Nanobody substitutions at an acylphosphatase interface

The starting design is a nanobody that sits against an acylphosphatase from Chitinophagaceae, using all three CDR loops and part of its framework.

Target sequence: MPTQEWTISGRVQGVFYRASARQKAETLGLTGWVKNLPDGSVRLRATGPDGALAAMEAWCKVGPPGARVTEMQAQMLPEEQFDGFQIIR

Starting nanobody: QVQLVESGGGLVQTGDSLRLSCAASGRGANIEESGWFRQAPGKERELVAAIPWFGDPQYYADFAKGRFTISRDNAKNMLYLRMSSLKPEDTAVYYCAATFESSPGDGEELETYWGQGTQVTVSS

Structure prediction before any mutation:
Amino acid sequence: MPTQEWTISGRVQGVFYRASARQKAETLGLTGWVKNLPDGSVRLRATGPDGALAAMEAWCKVGPPGARVTEMQAQMLPEEQFDGFQIIR
Amino acid sequence: QVQLVESGGGLVQTGDSLRLSCAASGRGANIEESGWFRQAPGKERELVAAIPWFGDPQYYADFAKGRFTISRDNAKNMLYLRMSSLKPEDTAVYYCAATFESSPGDGEELETYWGQGTQVTVSS
């Protein structure tokens, strides 16, 4: 199954973006991780079916109600396997 | 083991003020983010306000601006929400939440913990 990565910029840290992203990813059956980056952005990497990845991408552009997403970069990565979906440092 | 326990809810009238409290037990430090959510009947849970471990509040929902204040006492592991000028539409179950390490000594994985909720009812 494909692996995709997103880097989300804006007011996205300190508003429970990572917790909300984990919940969404689990609902979509995605595995991977999400973390805060030192520059204030959030990075999310997920493995799963194309349809679930497309739904995750659509969610990431919006985020939880407290977030204000201003930019998002996406890239395909070589396939990577994960155990569940985690918030990491 | 982490537990978050809310208190301070109740039945009040339009225009009243109320202070919600959230006690954290089982861990003393390194909360990365904390906040208050609310869930009204038939609605999804929504973020009310958020505050980092150190520094000023990061977020207030539009309905909360000018009326609600989030604060924290790190020495007591307490999170507060002071609500003023309450309206019937503020009626909801209020939950505190916090994100920090899922295991002691392992700083790699984090978890978000939720309280059981405290009911706030505002009559007209």

Numbering runs sequentially along each chain, and residues belong to the nanobody unless marked as the target's. E33, F37, L47, A97 and T112 surround target F16, while Y59 lies against target R11, V15 and G66. CDR3 pairs its backbone with target I87 and R89, and glutamates form salt bridges with target R18, R22 and R89. All structures and outcomes here are computed, not measured.

1. What do G107S and T112L do to the starting design? Predicted affinity stays about the same. S107 loses the backbone hydrogen bond that glycine made to target R89, while L112 touches target F16 and A19 as threonine did. The effects may be small or may cancel, and neither substitution is kept.

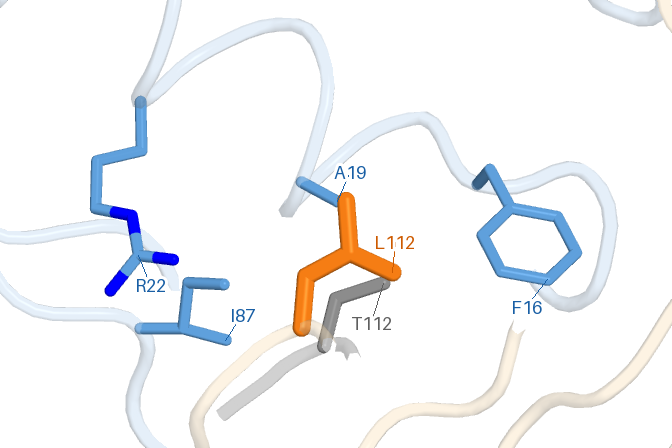
T112L beside target F16, A19, R22 and I87, with the old side chain gray, the new one orange and target residues blue. The close-ups each come from a single predicted structure, whose polar contacts are dashed; the description keeps to bonds found in a majority of the models.

2. How does a design with E32D and L110G fare? It is predicted to bind far worse. D32 keeps the salt bridge to target R18 but loses the one to R89. G110 hydrogen-bonds to target R22, giving up leucine's packing against target I87 and R89, and CDR3's backbone pairing with both disappears. Flexible glycine may loosen this stretch, although neither substitution is tested alone.

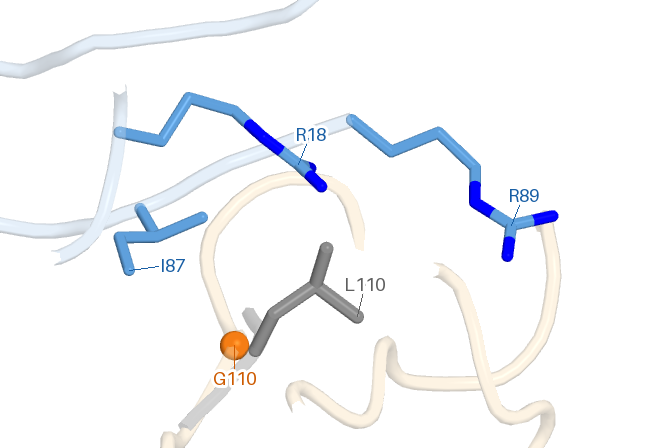
L110G with target R18, I87 and R89.

3. What follows from E32A with Y59V? The calculation strongly disfavors the pair and finds no reliable placement for the nanobody. Alanine cannot reproduce E32's salt bridges to target R18 and R89, and valine probably cannot span the surface that tyrosine covered.

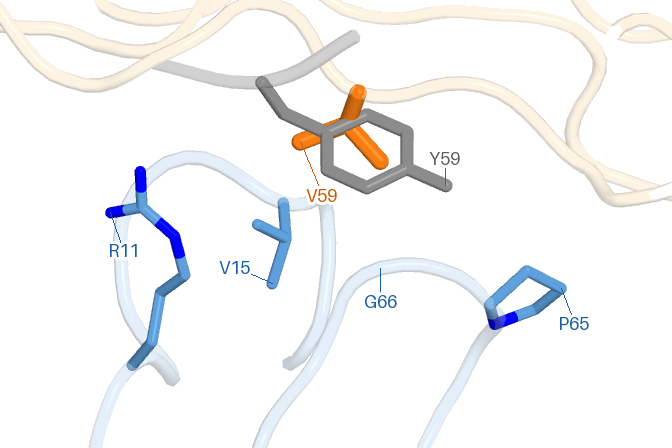
Y59V with target R11, V15, P65 and G66.

4. Do E108N and E109L change predicted affinity? It rises, and this design becomes the parent sequence. The contacts do not explain why: position 108 still pairs its backbone with target R89, and 109 still rests on target Q86. Leucine may suit that packing role better than charged glutamate.

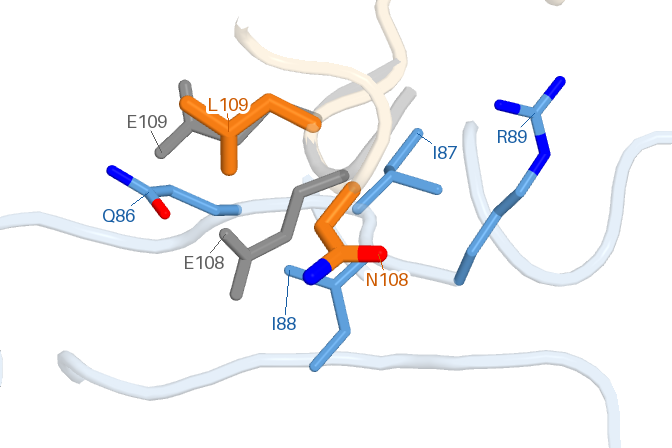
E108N and E109L alongside target Q86, I87, I88 and R89.

5. How does the parent sequence respond to G35W and L109T? The modelled interface deteriorates sharply. T109 still meets target Q86. W35 presses on target F16, which glycine only grazed, and W114 joins it, but E33 and A97 lose their packing there and E33 loses its hydrogen bond to that residue's backbone. The large indole plausibly crowds the target's ring out of its seat.

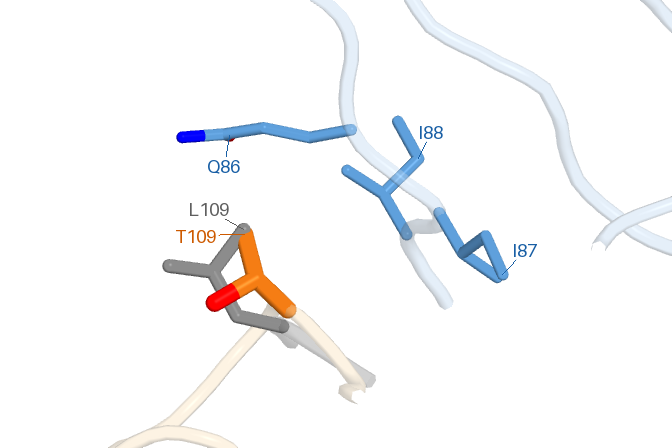
L109T near target Q86, I87 and I88.

6. What happens when N30H, G35S, Q58V and N108L are combined? The design is expected to be a much weaker binder, and its position on the target is uncertain. N30, G35 and Q58 had only glancing contacts, while N108 bonded to target R89 through its backbone. These contacts do not single out a cause.

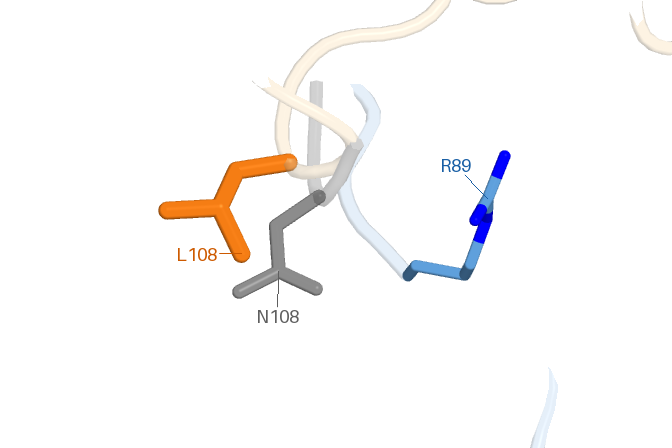
N108L next to target R89.

7. Where do G35Y and A50V take predicted affinity? It falls steeply. Y35 and W114 now touch target F16, while position 50 shifts from target F16 to G14. E33 and A97 lose the same contacts as with G35W, which strengthens the inference that a bulky residue at 35 disturbs the pocket.

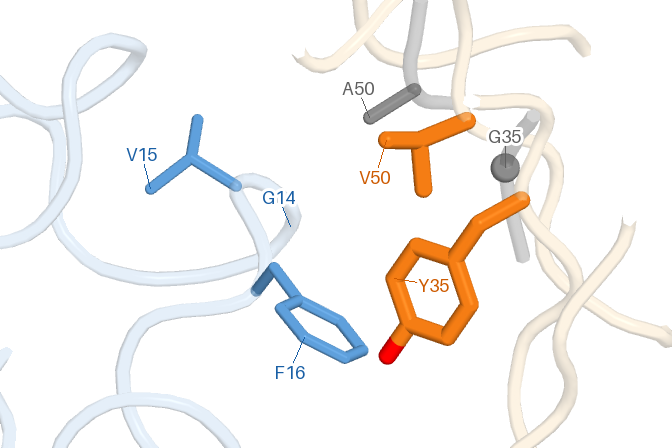
A50V and G35Y with target G14, V15 and F16.

8. How does the calculation treat I51S with L109S? It disfavors them. Position 51 has no persistent target contact before or after, and S109 only brushes target Q86 and I87, where leucine lay against Q86. Lost packing may matter, as may an effect of S51 on the nanobody's own fold.

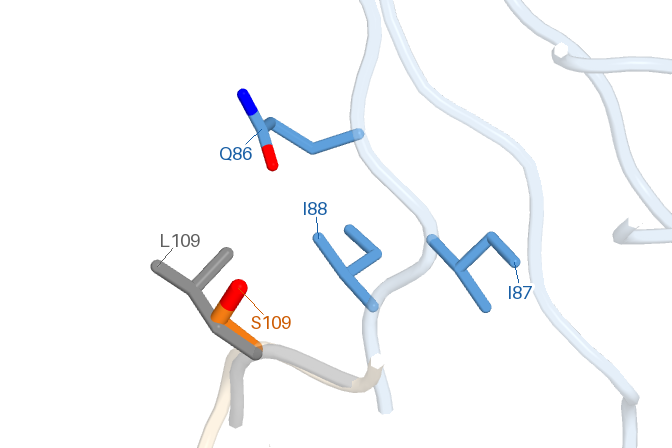
L109S beside target Q86, I87 and I88.

9. What is the effect of G35A, E101T, N108S and L110Y? The design is predicted to bind much worse, with no dependable model of the complex. T101 lacks the charge that paired with target R89, and the substitutions at 108 and 110 fall in the stretch bonded to the target's backbone. A35 also adds bulk near target F16, so several causes are possible.

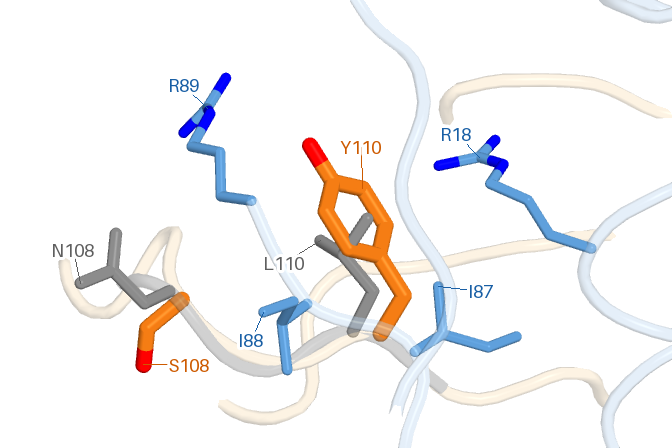
L110Y and N108S with target R18, I87, I88 and R89.

10. What comes of S34M, P52L, D56G and T99L together? The modelled interface improves, and all four enter the parent sequence. L52 reaches target G14, where proline had no lasting contact. L99 settles against target I87, whereas threonine only skimmed target F16 and R18. Position 34 remains marginal, 56 stays clear of the target, and T112 loses its packing with target F16. The new leucine contacts are a plausible explanation, though neither is isolated.

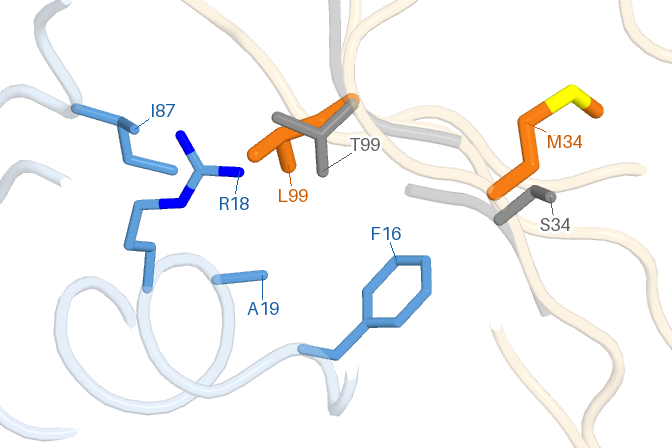
T99L and S34M among target F16, R18, A19 and I87.

11. How do E32D and T112L fare in this background? They are favored by the calculation and carried forward. D32 holds both salt bridges, to target R18 and R89, and L112 covers target F16 and A19, where threonine had retained only A19. Both substitutions appeared earlier without a gain, suggesting that their partners or the surrounding sequence matter.

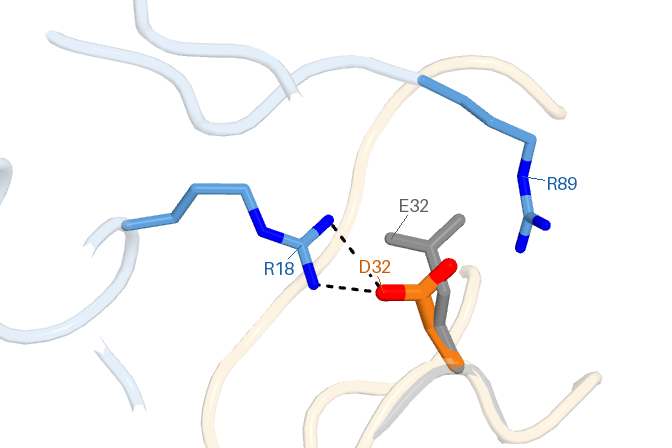
E32D with target R18 and R89.

12. Do N30G and Q58T shift the prediction? Predicted affinity is essentially unchanged, so the parent sequence stands. G30 turns a faint contact with target R89 into a backbone hydrogen bond, and position 58 makes no stable contact either way. An added hydrogen bond need not bring a net gain.

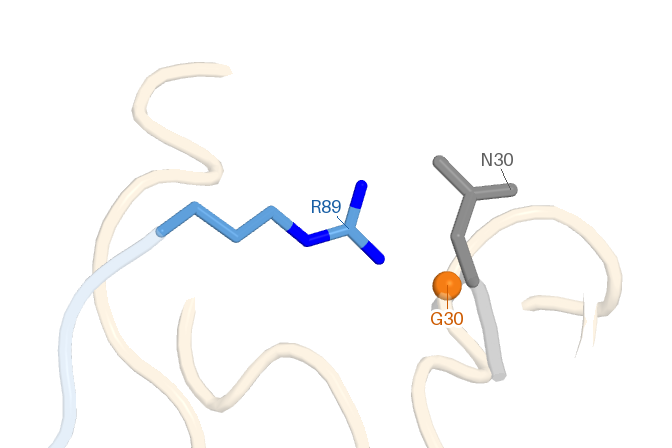
N30G beside target R89.

13. What results from N108E with L110G? This design is expected to be a weaker binder. CDR3 slips by one residue: G107 and L109 take over the backbone pairing with target R89 and I87, E108 moves onto target Q86, and G110 hydrogen-bonds to target R22. E111 loses its salt bridge to that arginine, and A97 leaves target F16. L110 may help hold the loop in register.

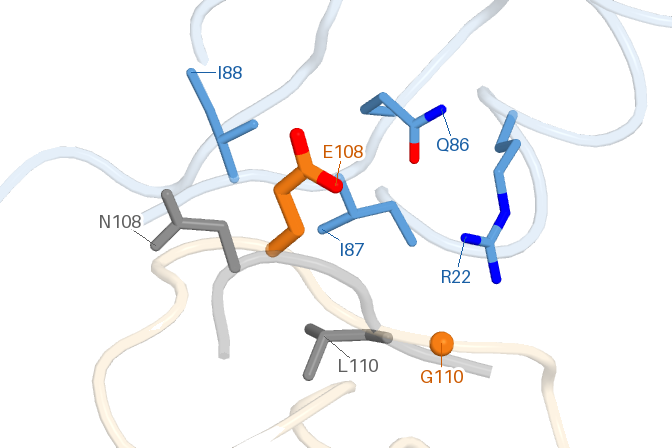
L110G and N108E with target R22, Q86, I87 and I88, the old nanobody overlaid on the new pose.

14. How is a design carrying G35K and L110F expected to bind? Far worse, and the calculation cannot place it with confidence. Lysine would bring a long, charged side chain close to target F16, while phenylalanine may not fit where leucine met target I87.

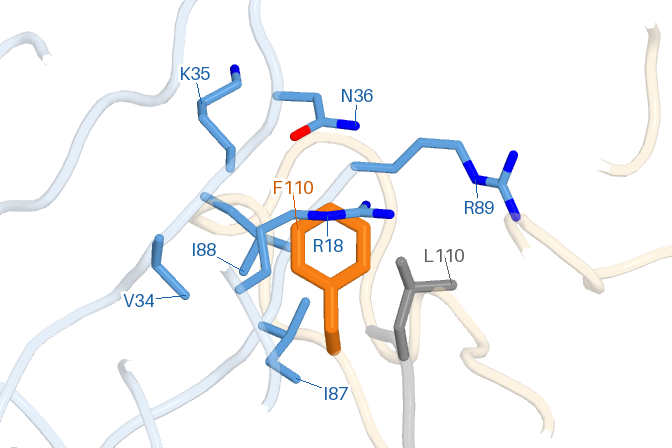
L110F overlaid on the earlier design's pose, with target residues including R18, N36, I87 and R89.

15. What do A97L and L110Q do? Predicted affinity falls a long way, for reasons the contacts leave unclear. L97 still touches target F16, and Q110 keeps both packing and backbone pairing with target I87 while adding a hydrogen bond to target R18. Crowding at 97 or the cost of burying a polar amide at 110 could be responsible.

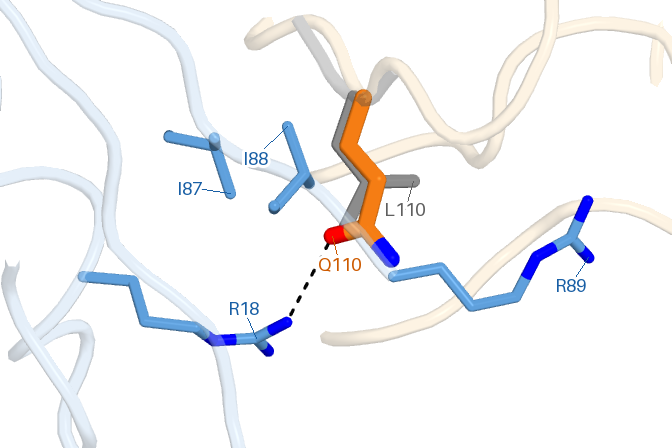
L110Q with target R18, I87, I88 and R89.

16. How does the modelled interface respond to Y59I and L99E? It deteriorates greatly. I59 retains target R11 and V15 but no longer reaches G66. E99 trades packing with target I87 for contact with target F16 and a salt bridge to R18. Elsewhere, E33 loses its hydrogen bond to target G14, L47 leaves target V15, and K65 approaches the like-charged target R11. These disturbances may outweigh the new salt bridge.

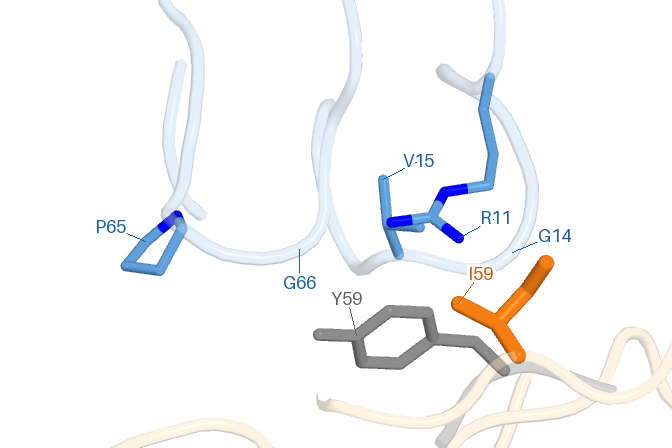
Y59I with target R11, G14, V15, P65 and G66.

The best design overall is design 11, which carries E32D, S34M, P52L, D56G, T99L, E108N, E109L and T112L. It is predicted to bind far better than the start, and its interface is modelled with confidence.

Final nanobody: QVQLVESGGGLVQTGDSLRLSCAASGRGANIDEMGWFRQAPGKERELVAAILWFGGPQYYADFAKGRFTISRDNAKNMLYLRMSSLKPEDTAVYYCAALFESSPGDGNLLELYWGQGTQVTVSS

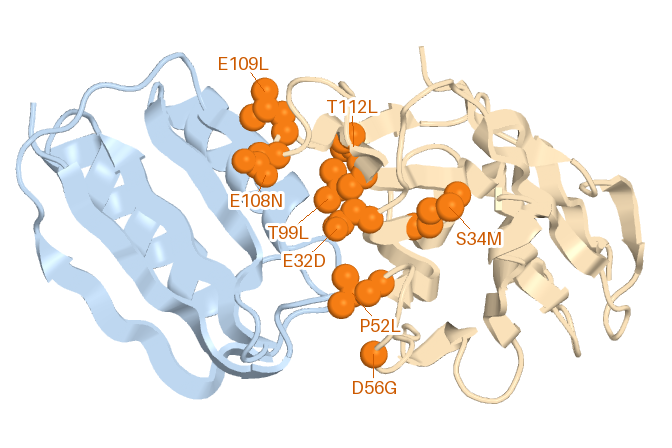
The final complex, with the target pale blue, the nanobody pale orange and side chains that differ from the start as orange spheres.

Against this target, the predictions favor a nonpolar pocket with room for target F16: F37 and L112 alongside small G35, A50 and A97. Next to it, E33 hydrogen-bonds to the backbone of target G14, V15 and F16, while L47, L52 and aromatic Y59 cover the neighboring surface. Acidic side chains meet the target's arginines, with D32 and E33 at target R18, D32 and E101 at target R89, and E111 at target R22. In CDR3, the favored arrangement pairs the backbones of N108 and L110 with target R89 and I87, and sets leucines at 99, 109 and 110 against target Q86 and I87.

The predictions argue against enlarging G35, replacing L110, shrinking Y59 or removing the charge at 32 or 101. Every design that did so was disfavored, though always with other substitutions present. They also favor preserving existing packing and backbone pairing over trading them for a new polar contact.